# Editing a nanobody against an anti-sigma factor antagonist

The target is an anti-sigma factor antagonist from Bacillota: MPVTMQTAGRTMTAKLSGELDHHHTQKLREEIDRSVLKERPGRLVLDFGGVEFMDSSGIGLVLGRYRLMQELEGRLTLQAMPPHIRRVMRVAGIANLEIDEEESRI

The starting nanobody, numbered sequentially along its chain, is: QVQLVESGGGLVQAGGSLRLSCAASGFTSRGSAMGWYRQAPGKQRELVAAIFDDGDTFYADFVEGRFTISRGNAKNTVYLQMNSLSVEDTAVYYCATLQLVSRRLLEMYWGQGTQVTVSS

Co-folded model of the target and the binder:
Amino acid sequence: MPVTMQTAGRTMTAKLSGELDHHHTQKLREEIDRSVLKERPGRLVLDFGGVEFMDSSGIGLVLGRYRLMQELEGRLTLQAMPPHIRRVMRVAGIANLEIDEEESRI
Amino acid sequence: QVQLVESGGGLVQAGGSLRLSCAASGFTSRGSAMGWYRQAPGKQRELVAAIFDDGDTFYADFVEGRFTISRGNAKNTVYLQMNSLSVEDTAVYYCATLQLVSRRLLEMYWGQGTQVTVSS
Repeated sequence: MPVTMQTAGRTMTAKLSGELDHHHTQKLREEIDRSVLKERPGRLVLDFGGVEFMDSSGIGLVLGRYRLMQELEGRLTLQAMPPHIRRVMRVAGIANLEIDEEESRI
Repeated sequence: QVQLVESGGGLVQAGGSLRLSCAASGFTSRGSAMGWYRQAPGKQRELVAAIFDDGDTFYADFVEGRFTISRGNAKNTVYLQMNSLSVEDTAVYYCATLQLVSRRLLEMYWGQGTQVTVSS
């Protein structure tokens, strides 16, 4: 599995690893969403620390989970996000995600 | 060099429909995404819908099921079918692509925009 799901209290963490591309993201999306809908956490953390490669499908993964967490009235947090992805989200005006220690809002 | 050309905008009565098209050239479809943004006068540009290389889609909340994004068979064309339009949908609509230009770099490219005007 390219994702490890962990729960601590009301926070669920999806630790991502390997390649986030169009060949791998569908199964990954389904795994995360299944866990989130079952446990309905107040916060979902997407941890990019183990990600080796990402194309635009990785952006789709983030946007879909942002939408999901908004529908659940919870929060999405991105951890260890690659700098170039943070830049892309800022340029596109699509990343108003709340990240406790990230500078994506400034 | 990536170029995006939008078409299909215009004036439509409230409740009506429009279909926007965007043709891309110089575009590499592998690992890319295409989407539509809009900007009303005095407002910030906002994402409307996106479609990704794996076929996954994203829609903004305000779409409320009224719009459908799709990609042509050759993956260098994207469409936005807009139904049940209201005055609040009036804006310039921009086609955009997010393309991998190197293993570590994604870049955004924008079209010139097409005006959509919804009259009551």

All structures here are computed models, and all binding outcomes are predictions drawn from them, not measurements.

## F52Y + D54T

What do F52Y + D54T do in the binder's CDR2 loop? The design scores below the start, which remains the incumbent. Y52 keeps phenylalanine's contacts with target S56, I59, G60 and L63. T54 still touches target H22 but loses aspartate's hydrogen bond to T25 and salt bridge to R29, so the missing charge may matter.

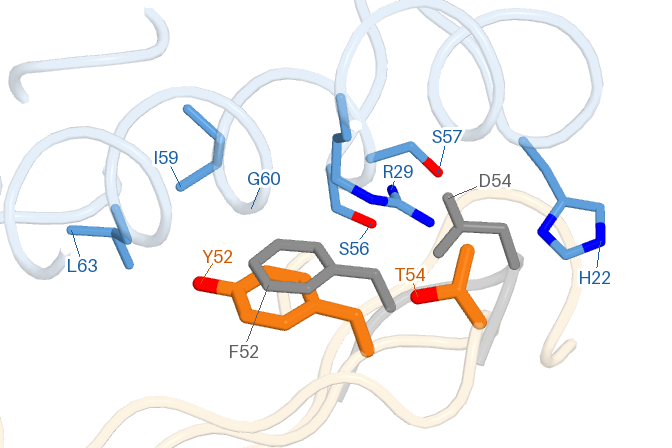
F52Y + D54T near target H22, R29 and I59, with old side chains gray, new ones orange and target residues blue. Here and below, any dashes link polar atoms that lie close in one sampled model; the text goes by what most predictions agree on, which may be fewer bonds.

## D53S + D56E

How does CDR2 take D53S + D56E? The pair is predicted to be advantageous and becomes the incumbent. D53 rested against target H22, whereas S53 only grazes H22 and S57. E56 keeps the salt bridge to target R29 and adds one to R65, plausibly through glutamate's longer reach.

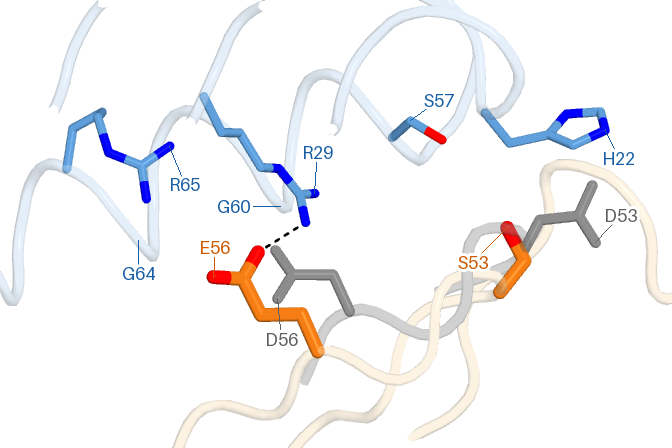
D53S + D56E near target H22, R29, S57 and R65.

## R30S + T57I

What follows from R30S + T57I, in CDR1 and CDR2? The modelled interaction gets stronger, and both edits are kept. S30 replaces arginine's packing against target H22 with a hydrogen bond, a natural role for a hydroxyl beside histidine. Binder position 57 makes no lasting contact before or after, so its contribution is unclear.

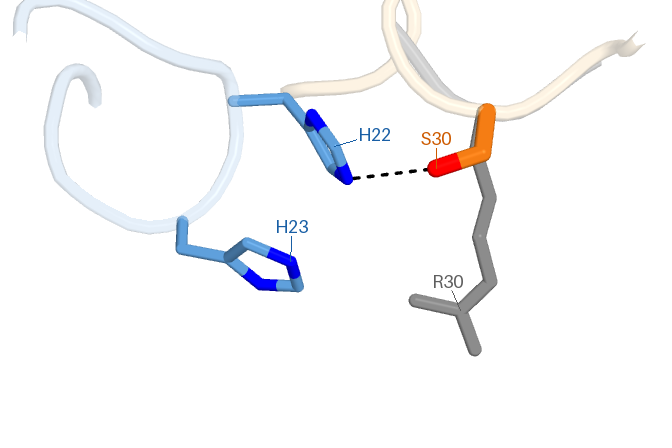
R30S beside target H22 and H23.

## F52W + F58Y

Do the larger CDR2 rings of F52W + F58Y help or hurt? They are predicted to destabilize the complex. W52 retains phenylalanine's contacts and adds a hydrogen bond to the target's S56 backbone. However, Y58 keeps target L63 while losing Y66 and R67, and binder D54 loses its bond to target T25. The extra bulk may shift the loop.

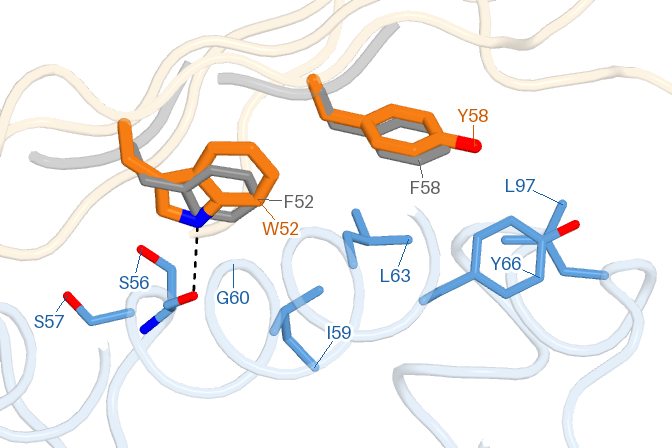
F52W + F58Y near target S56, I59, L63 and Y66.

## T28I + A33M + L106W

What happens with T28I + A33M + L106W, spanning CDR1 and CDR3? This design scores above the incumbent and replaces it. L106 touched target D55 and V88; W106 also covers M54, S56 and I59, though a backbone bond to target R87 goes. The broad indole seems to suit this partly hydrophobic patch.

Binder S53 gains hydrogen bonds to target D55 and S56. M33 loses alanine's backbone bond to target S56, and binder position 28 still has no steady contact. No edit can be credited alone.

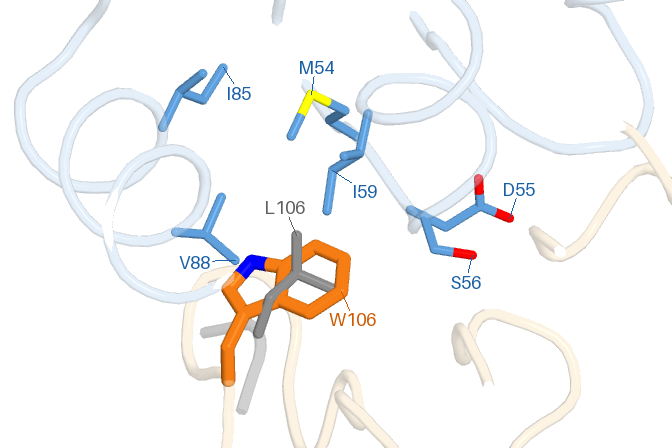
L106W among target M54, D55, S56, I59 and V88.

## M33A + D54N

How does M33A + D54N fare, reverting a CDR1 position and removing a CDR2 charge? It is predicted to be damaging. A33, like methionine, only brushes target S56. N54 keeps the hydrogen bond to target T25 but loses the R29 salt bridge, again suggesting that the charge matters.

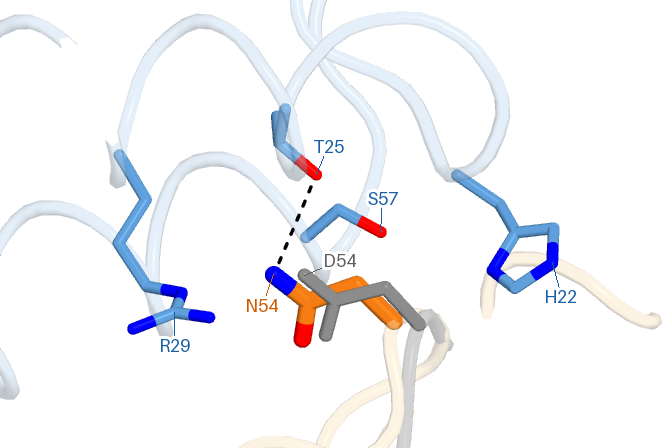
D54N beside target H22, T25, R29 and S57.

## F52I + S53L + L98F

What comes of F52I + S53L + L98F in CDR2 and CDR3? The modelled interaction gets much weaker. I52 loses phenylalanine's contacts with target I59 and L63, while L53 gives up serine's hydrogen bonds to target D55, S56 and S57. F98 trades target V88 for V91. Lost packing and lost polar contacts probably both contribute.

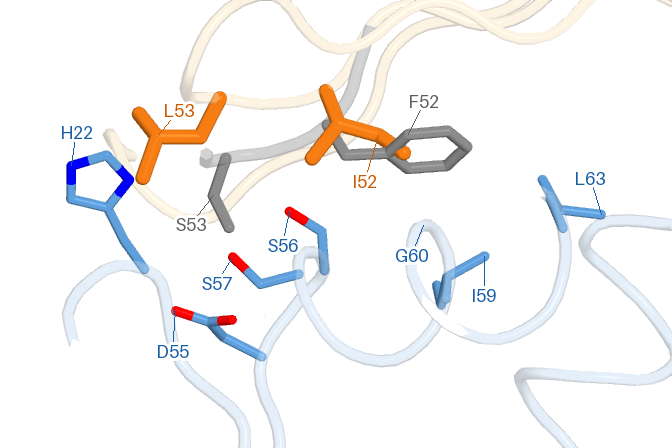
F52I + S53L near target D55, S56, I59 and L63.

## G31A + S53N + L100I

Where does G31A + S53N + L100I land, with an edit in each CDR? It scores far below the incumbent. A31 and N53 keep their predecessors' hydrogen bonds, and I100 still touches target F53 and D55. N53 loses target H22, while A31 now meets target D55. Crowding is possible, but these contacts do not explain so large a drop.

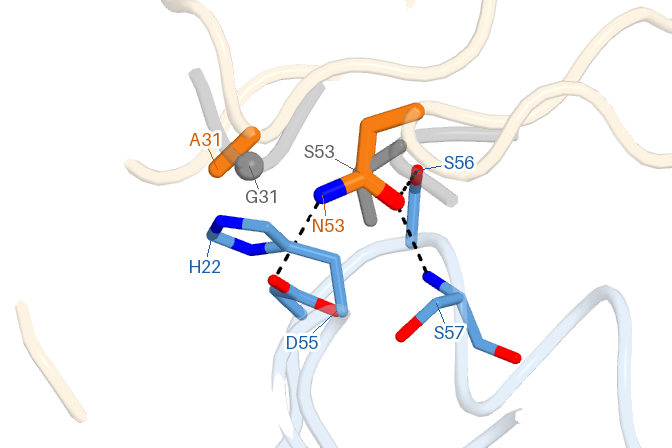
G31A + S53N near target H22, D55, S56 and S57.

## E56D + W106L

What if E56D + W106L restores starting residues in CDR2 and CDR3? This is predicted to destabilize the complex. The shorter D56 loses glutamate's salt bridge to target R29, and L106 lacks tryptophan's contacts with target S56 and I59. Binder S53 also loses bonds to target D55 and S56. Reach may count at both edited positions.

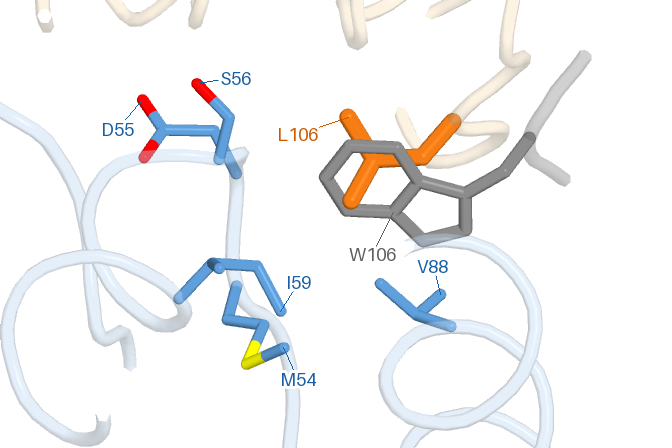
W106L among target M54, D55, S56, I59 and V88.

## R104Q + W106Y

How does CDR3 respond to R104Q + W106Y? The modelled interaction gets weaker. Q104 lies against target H84 as arginine did. Y106 hydrogen-bonds to the target backbone at M54 and D55 but loses tryptophan's packing with M54, S56 and I59. The new bonds apparently do not make up for the losses.

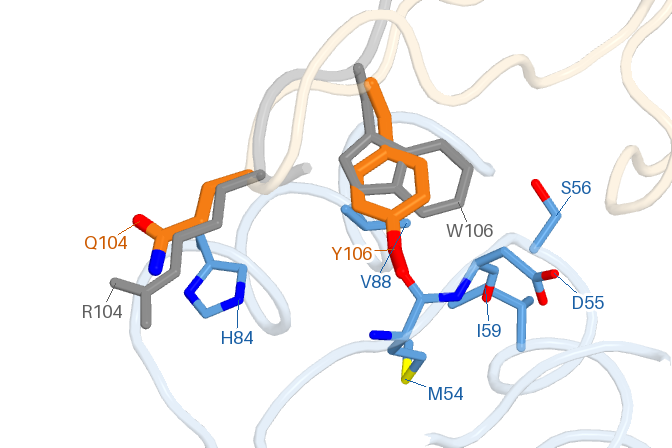
R104Q + W106Y near target M54, D55, H84 and V88.

## M33V + R104H

What is the effect of M33V + R104H in CDR1 and CDR3? The pair is predicted to be severely damaging. V33 sits more firmly against target S56 than methionine did, and H104 adds a hydrogen bond to target H84. Yet binder S53 loses its bonds to target D55 and S56, so the cost may be indirect.

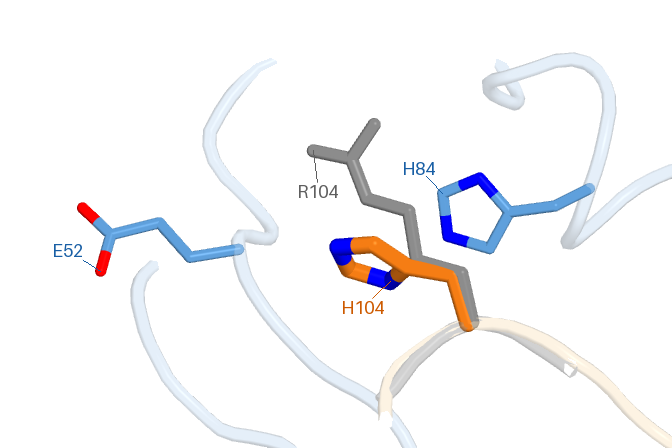
R104H beside target E52 and H84.

## M33A + L105G + W106F

Does trimming CDR1 and CDR3 with M33A + L105G + W106F help or hurt? The design scores below the incumbent. A33 regains a backbone bond to target S56, but F106 lacks tryptophan's contacts with target M54 and I59, a plausible cost. Neither leucine nor glycine at binder position 105 holds a steady contact.

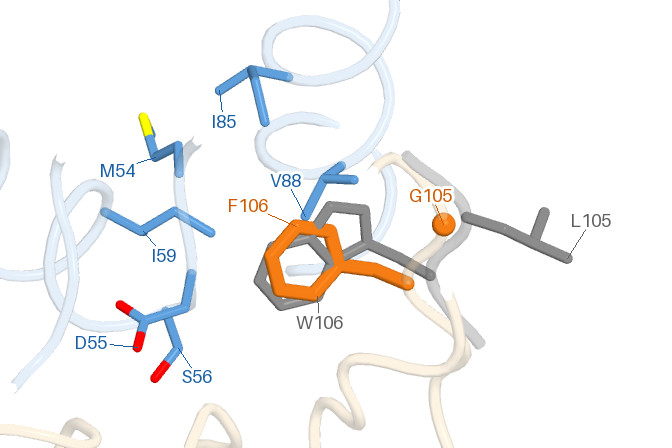
L105G + W106F with target M54, D55, I59 and V88.

## M33A + W106F

And M33A + W106F, with L105 left in place? This also scores below the incumbent, so the drop does not require glycine. A33 again bonds to target S56, while F106 reaches target I85 but still misses M54 and I59. The smaller ring may be responsible, although M33A is present both times.

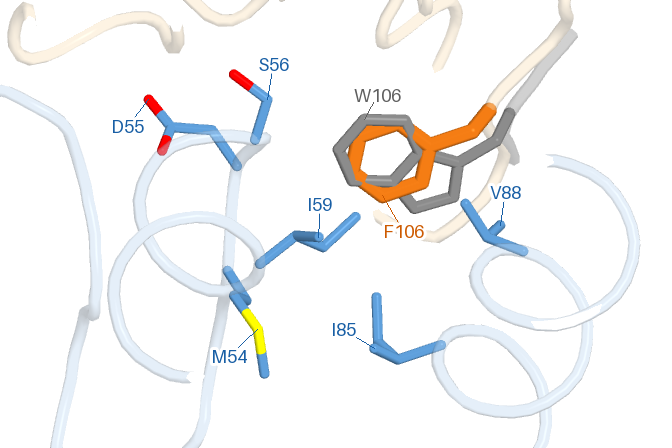
W106F among target M54, I59, I85 and V88.

## S30R + S32R + L98K

What do the positive charges of S30R + S32R + L98K do in CDR1 and CDR3? They are predicted to destabilize the complex greatly. The binder cannot be placed reliably, so its new contacts are unknown. Previously, S30 grazed target H22, the S32 backbone bonded to target S56, and L98 lay against target V88 and A92. That nonpolar patch would probably suit lysine poorly.

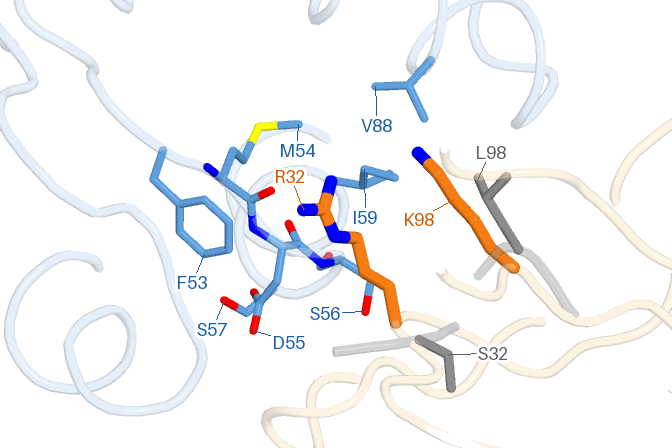
S32R + L98K laid onto the incumbent's pose, near target D55, S56, I59 and V88.

## F52N + Y59T

How do the CDR2 edits F52N + Y59T turn out? The modelled interaction gets far weaker. T59 preserves tyrosine's backbone bond to target R67. N52 touches only target S56, giving up I59, G60 and L63, which suggests that a small amide cannot cover this hydrophobic stretch of helix.

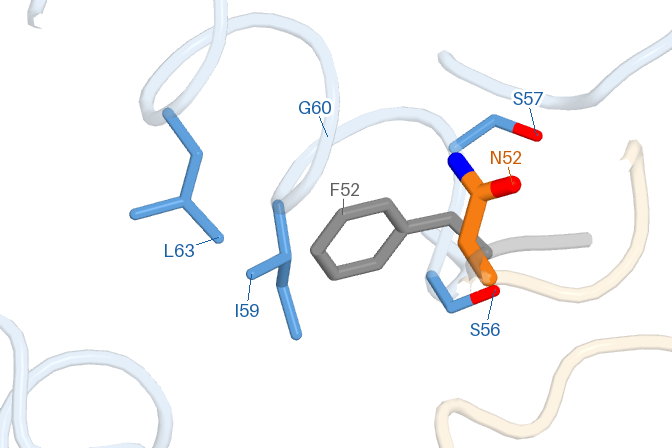
F52N facing target S56, I59, G60 and L63.

## D54H + R103W

What about D54H + R103W, adding rings to CDR2 and CDR3? The design scores far below the incumbent. W103 meets target F53 as arginine did. H54 exchanges the salt bridge to target R29 for a hydrogen bond and loses H22 and T25. Binder S32 and S53 also lose bonds, so the disturbance appears to spread.

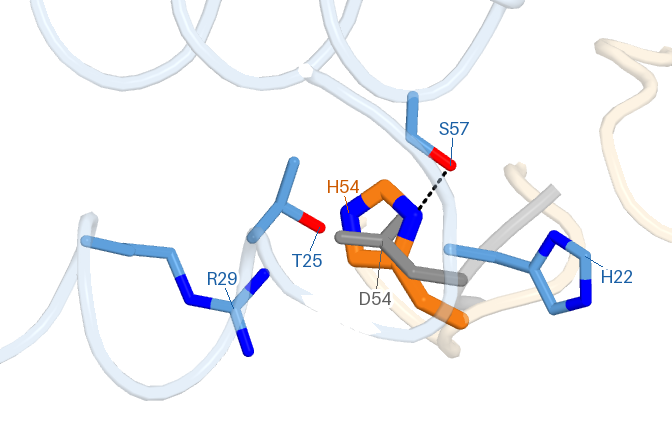
D54H beside target H22, T25, R29 and S57.

## G31S + F52R + R103K

How does G31S + F52R + R103K play out across the CDRs? It is predicted to be highly damaging. S31 loses glycine's backbone-to-backbone bond with target S56. R52 hydrogen-bonds to target S56 and S57 but abandons I59, G60 and L63, probably a poor trade. K103 keeps arginine's contact with target F53.

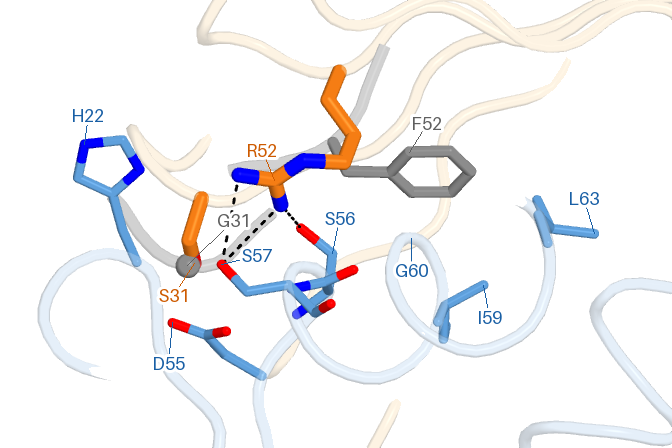
G31S + F52R near target D55, S56, S57, I59 and L63.

## M33Y + L98T

What results from M33Y + L98T in CDR1 and CDR3? The modelled interaction gets much weaker. Y33 rests against target S56 and I59, where methionine made little contact. T98 leaves target V88 and A92 to bond with S56. Meanwhile, binder S32 and F52 lose contacts with target S56, suggesting that the new residues displace established partners.

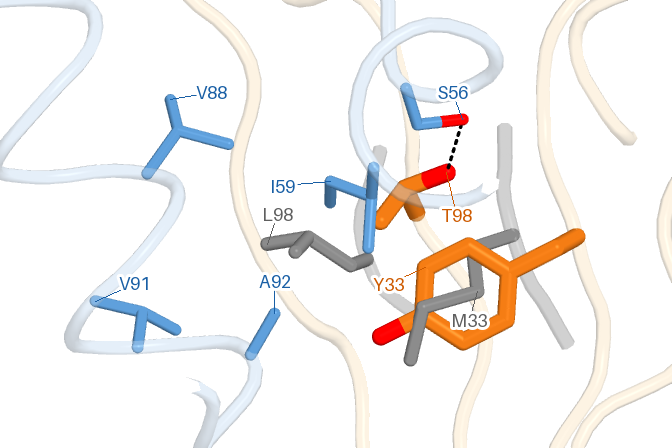
M33Y + L98T near target S56, I59, V88 and A92.

## The resulting design and what the target favors

The best design carries T28I + R30S + A33M + D53S + D56E + T57I + L106W. It scores far above the start, and its interface is predicted with confidence.

Its sequence is: QVQLVESGGGLVQAGGSLRLSCAASGFISSGSMMGWYRQAPGKQRELVAAIFSDGEIFYADFVEGRFTISRGNAKNTVYLQMNSLSVEDTAVYYCATLQLVSRRLWEMYWGQGTQVTVSS

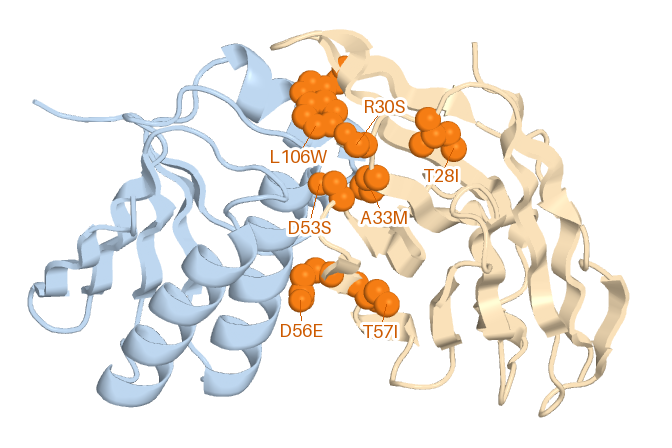
The whole final complex, with the target pale blue, the binder pale orange and side chains that differ from the start as orange spheres.

Because edits always come in groups, preferences at single positions are inferences. The predictions favor hydrophobic cover from binder F52 over target I59, G60 and L63, from W106 across target M54, I59 and V88, and from L98 over target V88 and A92. Binder F58 extends this cover to target Y66.

Around target D55, S56 and S57, they favor small hydrogen-bonding residues: binder S53, alongside the backbones of G31 and S32. Acidic side chains suit the target's arginines, with binder D54 and E56 facing target R29, and framework D61 facing target R67.

The predictions argue against neutralizing binder D54, shrinking W106, replacing F52 or L98, and adding bulk at positions 31, 32 or 53. Designs that replace binder M33 or R104 also score lower, for less evident reasons. Above all, they disfavor new hydrogen bonds gained at the expense of hydrophobic cover or the network around target S56.